A phenylalanine juts from a helix in the middle of the binding site, with nonpolar and acidic side chains around it. It belongs to the target, a PIN domain-containing protein from Actinomycetes.

Target sequence: MIDPTTVVVFDVNVYLDDILGADGSWPLLPDVPPTTDNPAADAISLAFGGRFRLFASAHILRNVARVMRMAGQSEPIVEQFVSAIVEMCEFSGGGVIEPAERDHGVADYEDNAIVALAKDPSVDALIIVTSDHDLLDLGPARNGRLILRPHEFVFRVLTP

The binder is a three-helix miniprotein of 63 residues.

Starting sequence: MESLKEILDEFIEQYFEKHGDKFGDFSDLKKEFIEFLKKKEGIADFRVGNLINLLQRVYEESA

The predicted pose of the binder on its target:
């Protein structure tokens, strides 16, 4: 059961699918989730709604900004979206944290930055949300954590 | 840049000064909020969506 105390981490691609996956102009009045057209956007809306605790990291913020810039987004748009991620985490009762630094880091895919954030003792996320095939291949349950696609996550949030 | 919290708090303060310390119907509240946001400079369209989600949460918590 997902509730407002459930700790969640979104992979970078969730944020990118929200901001870059929307085509054209949106109405200024977004619908109440789920819309089913963009489950990453639905997950973002549910985070603002306080349905779970969301954590992010500097790695996530830097990579969202980098890819947005590569996609041609203006600096004011990038700044506003990165700021929105920080505020989204804070409003949810989570935050932006730096995972404990490894001495040196040689990371294989099992130690990637998203997994490192989820494993950090101050986070200890139950759920990682991602569309990244390499993360999803770690299995739906690994070391007591669920790794879910955005639509799977949205379904679980909305199903008591 | 104003934060989402600063924008929301500013609106709610003005709304309560005008209407008293309770929200009316959410549809009407949302329309007033959108008019308020149109007067703000430099708000990206996606932030409007973020703000409406936050307003809805505040409204629901006030019930």
């Amino acid at each position: 059961m997902i509730d407002p105390t459930t700790v969640v981490v979104f992979d970078v691609n969730v944020y990118l699918d929200d901001i870059l996956g929307a085509d054209g102009s949106w109405p200024l009045l977004p619908d109440v989730p789920p819309t089913t057209d963009n489950p990453a956007a639905d997950a973002i809306s549910l985070a603002f709604g306080g349905r779970f605790r969301l954590f992010a990291s500097a790695h996530i913020l830097r990579n969202v900004a980098r890819v947005m810039r590569m996609a041609g987004q203006s600096e004011p748009i990038v700044e506003q979206f990165v700021s929105a991620i920080v505020e989204m985490c804070e409003f949810s009762g989570g935050g932006v944290i730096e995972p404990a630094e490894r001495d040196h880091g040689v990371a294989d895919y099992e130690d990637n930055a998203i997994v490192a954030l989820a494993k950090d003792p101050s986070v200890d996320a139950l759920i990682i949300v991602t569309s990244d095939h390499d993360l999803l291949d770690l299995g739906p349950a690994r070391n007591g954590r669920l790794i879910l696609r955005p639509h799977e996550f949205v379904f679980r949030v909305l199903t008591p | 840049m104003e934060s989402l919290k600063e924008i929301l708090d500013e609106f709610i303060e003005q709304y309560f000064e005008k209407h008293g310390d309770k929200f009316g119907d959410f549809s009407d509240l949302k329309k007033e909020f959108i008019e308020f946001l149109k007067k703000k400079e430099g708000i990206a369209d996606f932030r409007v969506g973020n703000l409406i989600n936050l307003l809805q949460r505040v409204y629901e918590e006030s019930a």

Every structure and every verdict on binding here is computed rather than measured. Each design makes one swap in the binder and is compared with the best design so far, initially the starting sequence.

Leu4, in the binder's first helix, rests against target Phe48, Ala84 and Glu87, and its backbone hydrogen-bonds to Glu87. True or false: the Leu4Gly design is predicted to bind less tightly than the starting design.

Result: True. The glycine cannot be placed reliably against the target. Losing the side chain probably removes nonpolar packing and loosens the helix.

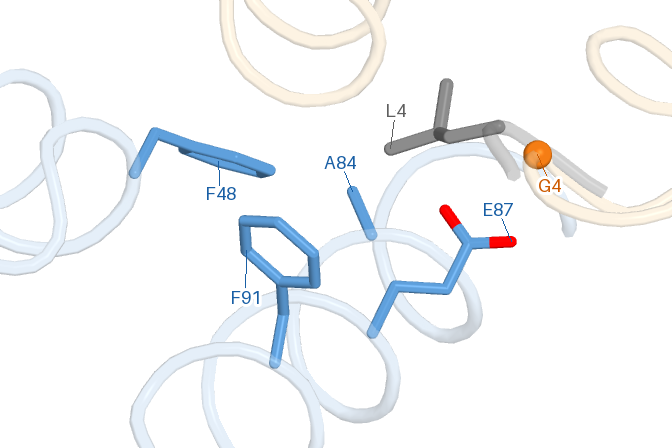
Leu4Gly beside target Phe48, Ala84, Glu87 and Phe91, with the old side chain gray, the new residue orange and target residues blue. Throughout, dashed lines are the polar contacts of just the one model drawn; only those that persist from model to model count as bonds in the text.

Next door, binder Lys5 touches target Phe91 and also bonds to Glu87 through its backbone. Any predicted binding penalty from Lys5Arg?

Result: Yes, a penalty. Although the charge is unchanged, the arginine's placement is uncertain, so the contacts offer no explanation.

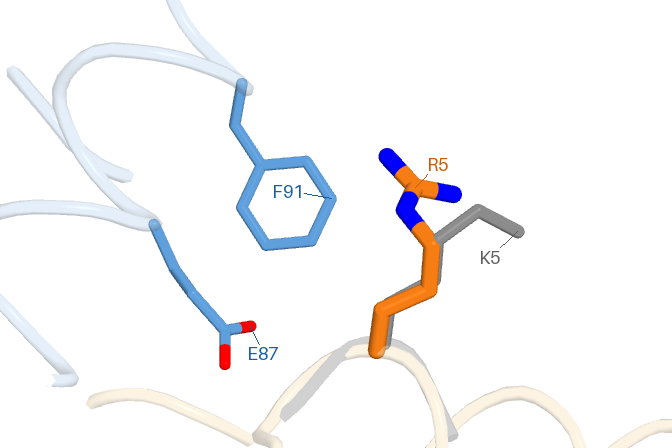
Lys5Arg with target Glu87 and Phe91.

Asn50, in the binder's third helix, lies against target Phe48. Does the Asn50Tyr design retain, exceed or fall short of the predicted binding of the best design so far?

Result: It exceeds it by a wide margin, and Tyr50 is carried forward. The tyrosine hydrogen-bonds to target Asp18 and nestles among Pro27, Ile44, Phe48, Phe81 and Ala84. Binder Arg57 gains a hydrogen bond to the backbone of target Phe48, while binder Arg47 loses one to that of Gln80. The ring likely fills a greasy hollow too deep for asparagine, with its hydroxyl suiting the acidic edge.

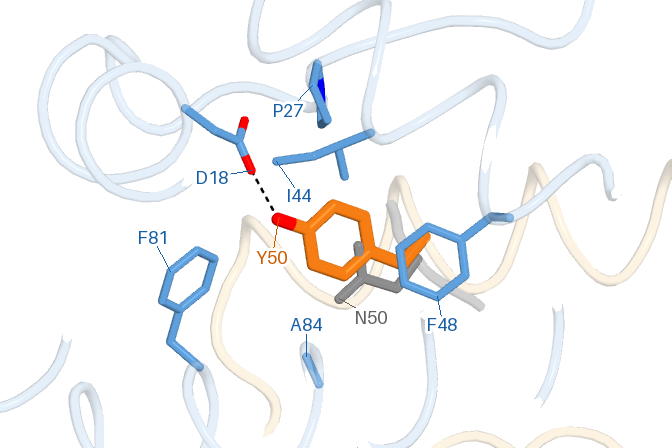
Asn50Tyr among target Asp18, Pro27, Ile44, Phe48, Phe81 and Ala84.

Met1, at the binder's tip, contacts target Gln80. Does Met1Gln reduce predicted binding?

Result: No, it holds, and Met1 stays. Glutamine also touches Gln80, and binder Phe46 adds a contact with target Ile77. This end of the chain seems not to need a nonpolar side chain.

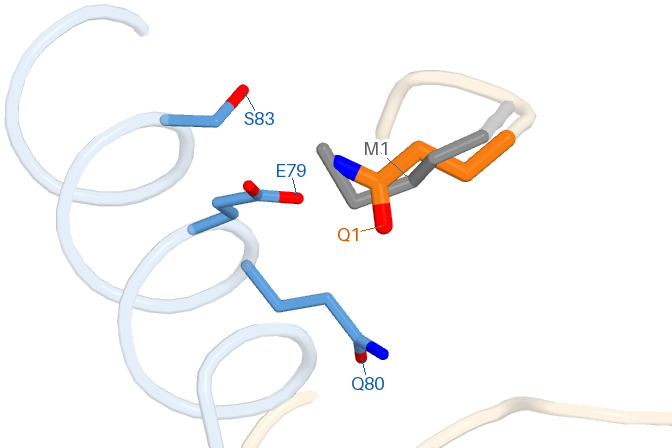
Met1Gln near target Glu79, Gln80 and Ser83.

Binder Arg47, in the third helix, leans on target Gln80. True or false: Arg47His is expected to bind less tightly than the best design so far.

Result: True. Histidine still meets Gln80 and binder Phe46 reaches target Ile77, but the backbone of binder Ala44 loses its hydrogen bond to Gln80. The shorter, stiffer side chain may unsettle the neighboring loop.

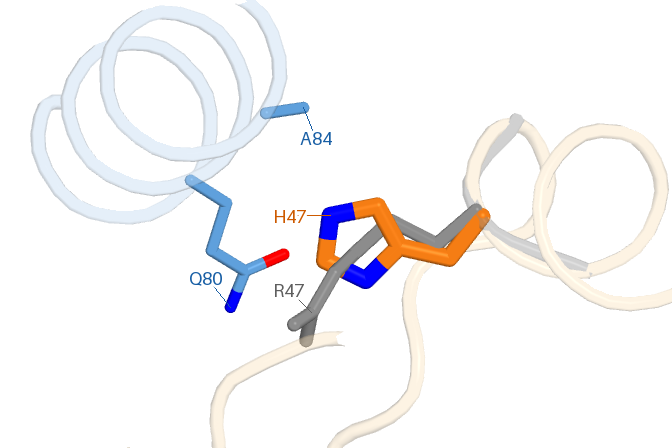
Arg47His with target Gln80 and Ala84.

Binder Gly49, also in the third helix, only grazes target Trp26 and Pro27. Any predicted binding penalty from Gly49Arg?

Result: None; it's a bonus, and Arg49 is kept. The arginine forms a salt bridge with target Asp18 and lies against Trp26. The gain plausibly comes from pairing opposite charges, and replacing glycine may also steady the helix.

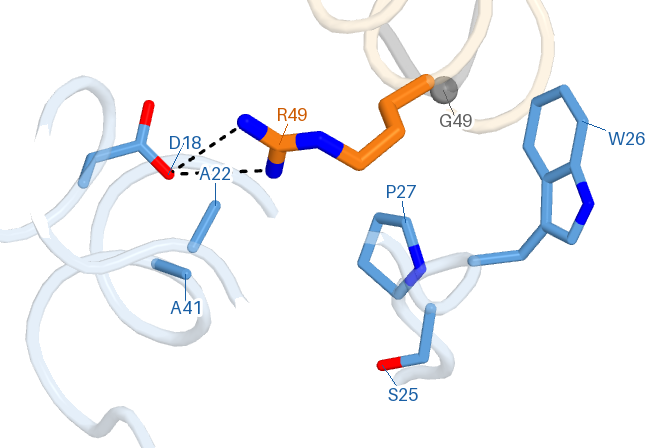
Gly49Arg near target Asp18, Trp26 and Pro27.

Binder Phe46, early in the third helix, sits against target Ile19, Gln80 and Phe81. Does Phe46Thr retain, exceed or fall short of the modelled binding of the best design so far?

Result: It falls short. Threonine keeps only Phe81, and binder Arg49 leaves target Trp26. Binder Met1, Ala44 and Arg47 pick up contacts, but these apparently cannot replace a large ring on a nonpolar patch.

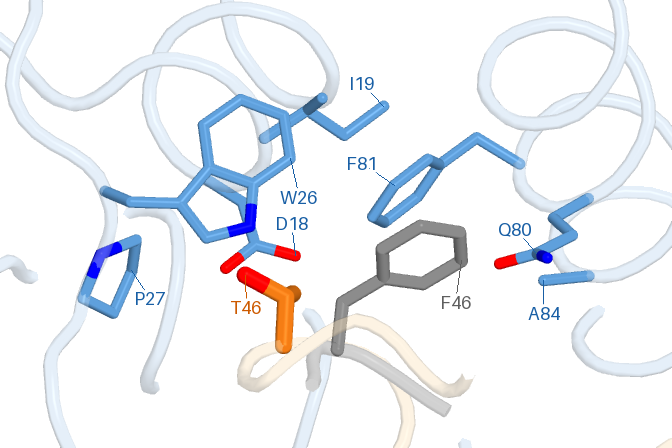
Phe46Thr with target Ile19, Gln80 and Phe81.

Binder Asn53, midway along the third helix, touches and hydrogen-bonds to target Ser45. Does Asn53Val reduce predicted binding?

Result: No, it increases it, and Val53 is carried forward. Valine gives up the hydrogen bond but fits against target Pro27, Ser45 and Phe48. Covering this mostly nonpolar surface is probably worth more than a bond that water could also supply.

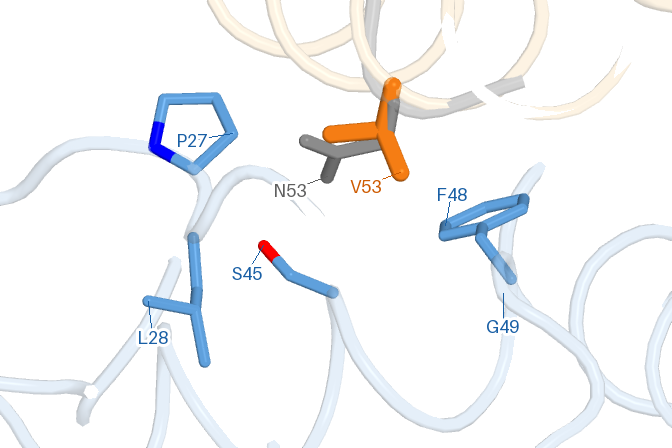
Asn53Val beside target Pro27, Ser45 and Phe48.

Binder Glu60, late in the third helix, sits near another negative charge, target Asp31. True or false: Glu60Lys is predicted to bind less tightly than the best design so far.

Result: False; predicted binding is roughly equal, and Glu60 stays. Lysine removes the like-charge pairing but finds no lasting partner. Water may screen charges at this edge of the interface.

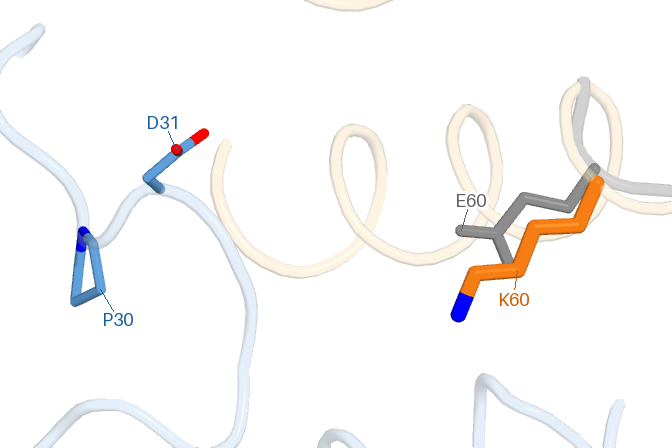
Glu60Lys near target Pro30 and Asp31.

Binder Met1 now touches target Glu79 as well as Gln80. Any expected binding penalty from Met1Phe?

Result: None, and no bonus either, so the swap is dropped. The ring adds target Ser83 to those contacts, and binder Arg49 hydrogen-bonds to target Ser45. The polar surface here probably offers a ring little reward.

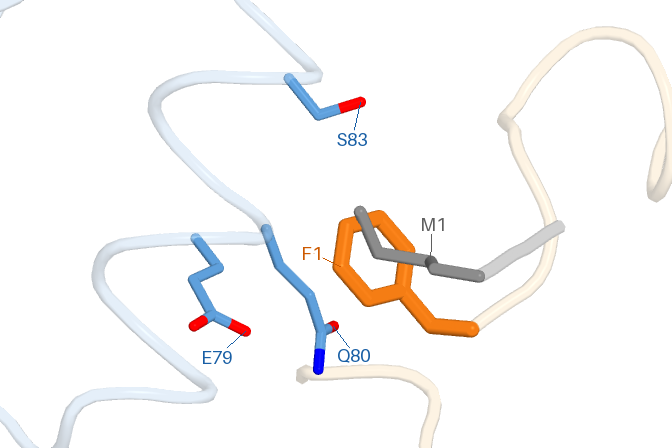
Met1Phe with target Glu79, Gln80 and Ser83.

Phe46Leu puts a branched side chain where the binder's ring meets target Ile19, Gln80 and Phe81. Does it retain, exceed or fall short of the computed binding of the best design so far?

Result: It falls short. Leucine merely brushes Gln80, although binder Arg49 gains hydrogen bonds to target Ser45 and the Ala41 backbone. Being nonpolar seems insufficient without phenylalanine's reach and flat shape.

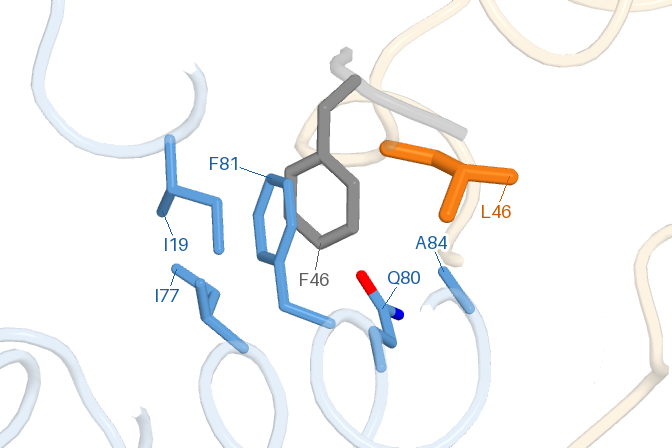
Phe46Leu near target Ile19, Gln80 and Phe81.

Lys30, in the binder's second helix, has no persistent contact with the target. Does Lys30Leu reduce predicted binding?

Result: No, it holds, and Lys30 stays. Leucine reaches Leu29 and Pro30 in a target loop, while the backbone of binder Gly42 loses its hydrogen bond to target Gln80. The gain and loss may cancel.

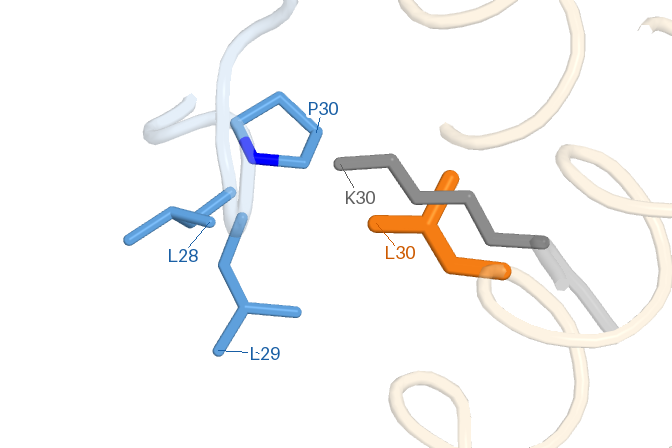
Lys30Leu beside target Leu28, Leu29 and Pro30.

Binder Ala44, in the loop before the third helix, hydrogen-bonds through its backbone to target Gln80. True or false: Ala44Pro is expected to bind less tightly than the best design so far.

Result: False; the predictions are about level, and Ala44 stays. Proline rests on target Ile77 and Gln80, and binder Phe46 and Arg49 gain contacts, but the backbone bonds from binder positions 42 and 44 to Gln80 disappear. It looks like an even trade.

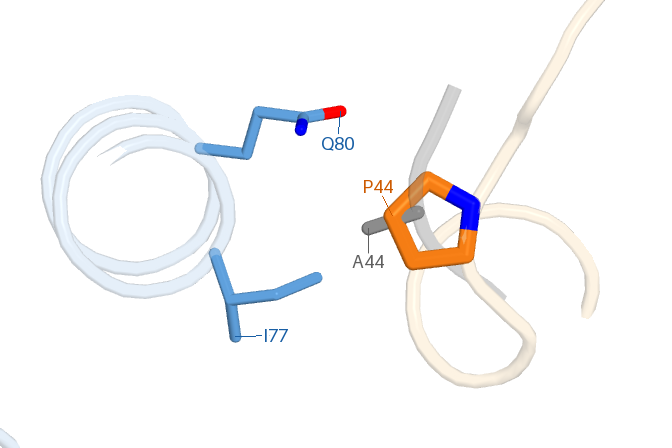
Ala44Pro with target Ile77 and Gln80.

Binder Leu54, in the third helix, spans target Phe48 and Phe91. Any predicted binding penalty from Leu54Phe?

Result: Yes, a large one. The ring keeps Phe91 but loses Phe48, while binder Leu4 newly touches target Phe91 and binder Arg57 touches target Gly50. A rigid ring probably cannot settle into the space that leucine fills.

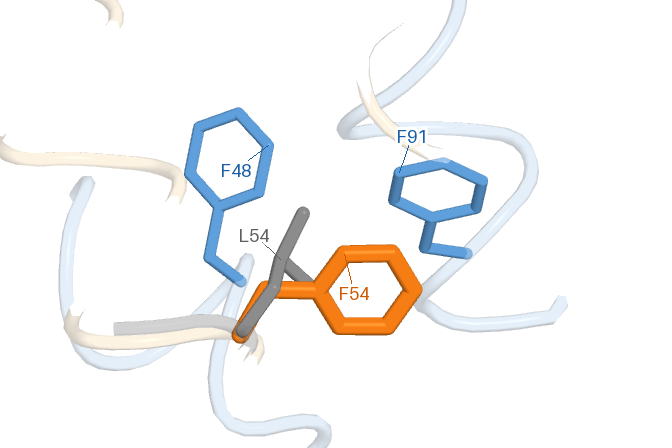
Leu54Phe with target Phe48 and Phe91.

In the first helix, binder Leu4 now contacts target Phe48 and Glu87, with its backbone bond intact. Does Leu4Arg retain, exceed or fall short of the predicted binding of the best design so far?

Result: It falls far short. Despite the nearby acid, no dependable arrangement emerges for the arginine. Taken with the glycine design, this suggests that the position needs nonpolar bulk against Phe48.

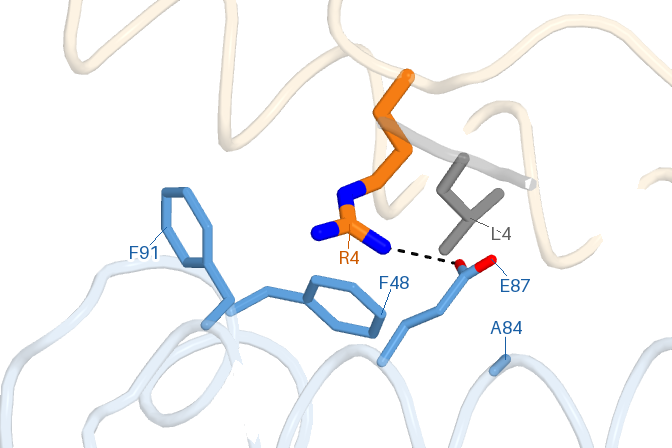
Leu4Arg near target Phe48, Ala84, Glu87 and Phe91.

Binder Arg57, in the third helix, hydrogen-bonds to the backbones of target Phe48 and Phe91 and lies over target Gly49. Does Arg57Tyr reduce modelled binding?

Result: Yes, it reduces it. Tyrosine touches target Phe48 and Gly49 and bonds to the Ser45 backbone instead, while binder Tyr50 adds target Met88. A lone hydroxyl presumably cannot bridge separate stretches of backbone as arginine's forked tip does.

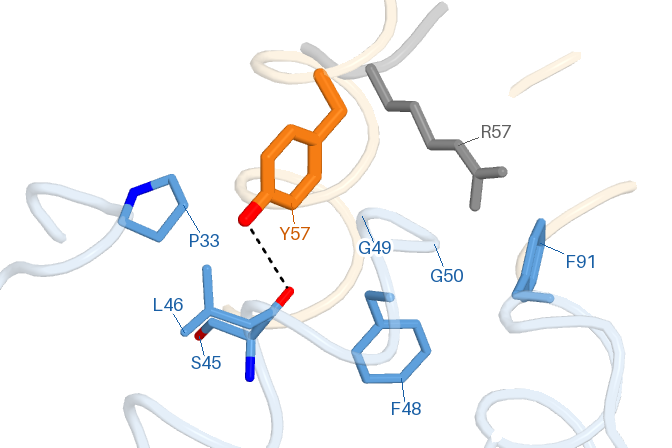
Arg57Tyr among target Ser45, Phe48, Gly49 and Phe91.

Arg57Gln puts a neutral amide in place of the same binder arginine, with its bonds to target Phe48 and Phe91. True or false: it is predicted to bind less tightly than the best design so far.

Result: True. Glutamine still touches target Gly49 but makes neither backbone bond, likely because it lacks arginine's length and spread of hydrogen-bond donors.

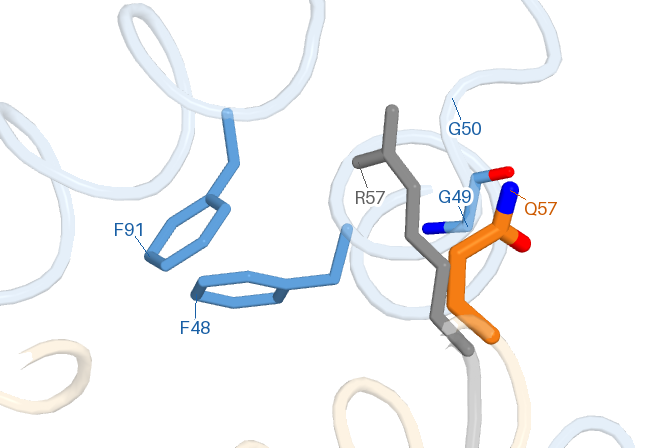
Arg57Gln beside target Phe48, Gly49, Gly50 and Phe91.

Phe46Trp enlarges the binder ring that contacts target Ile19, Gln80 and Phe81. Any predicted binding penalty?

Result: Yes, a penalty. Tryptophan keeps those partners and adds target Ala84, but Gln80 loses its hydrogen bonds with binder Gly42 and Ala44 and its contact with Arg47. The extra bulk may push the loop away, which would make phenylalanine the closest fit among the side chains tried.

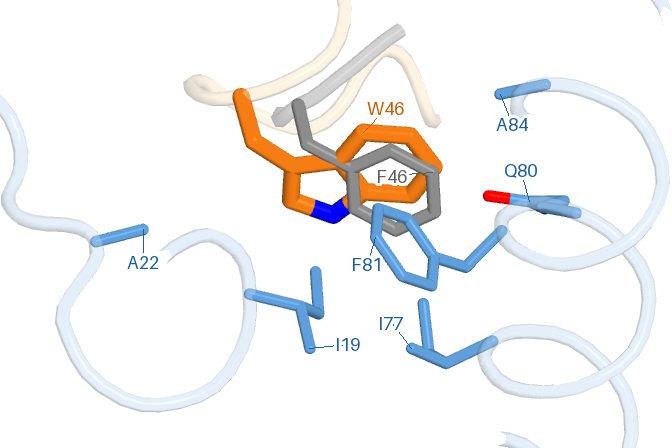
Phe46Trp with target Ile19, Gln80, Phe81 and Ala84.

The best design overall combines Gly49Arg, Asn50Tyr and Asn53Val. It is predicted to bind far better than the start, and its interface is modelled with confidence.

Final sequence: MESLKEILDEFIEQYFEKHGDKFGDFSDLKKEFIEFLKKKEGIADFRVRYLIVLLQRVYEESA

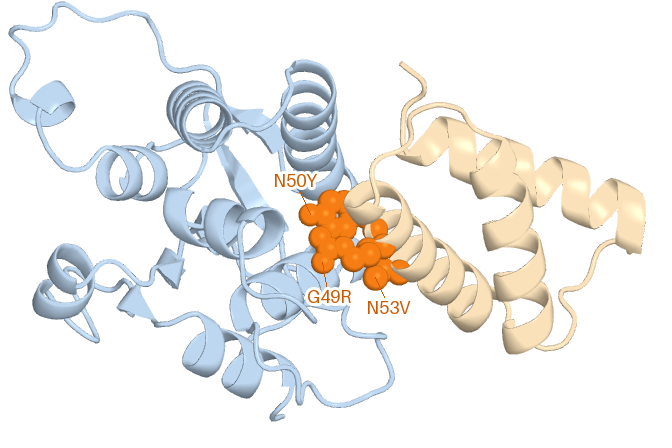
The final complex, with the target pale blue, the binder pale orange and the side chains from Gly49Arg, Asn50Tyr and Asn53Val as orange spheres.

The predictions favor a binder that surrounds target Phe48 with well-fitted nonpolar groups: leucines at binder positions 4 and 54, valine at 53 and the ring of a tyrosine at 50. Target Asp18 is best met by that tyrosine's hydroxyl and an arginine at binder position 49. They also favor keeping binder Phe46 against target Ile19 and Phe81, binder Arg57 bonded to the target's backbone, and binder Lys5 and Arg47 over the alternatives tried.

The swaps at binder positions 1, 30, 44 and 60 make little predicted difference, even when they add contacts. The predictions argue against shrinking or enlarging Phe46, giving up the bonds of Arg57 or stripping Leu4 to glycine, and most strongly against an arginine at position 4 or a phenylalanine at 54.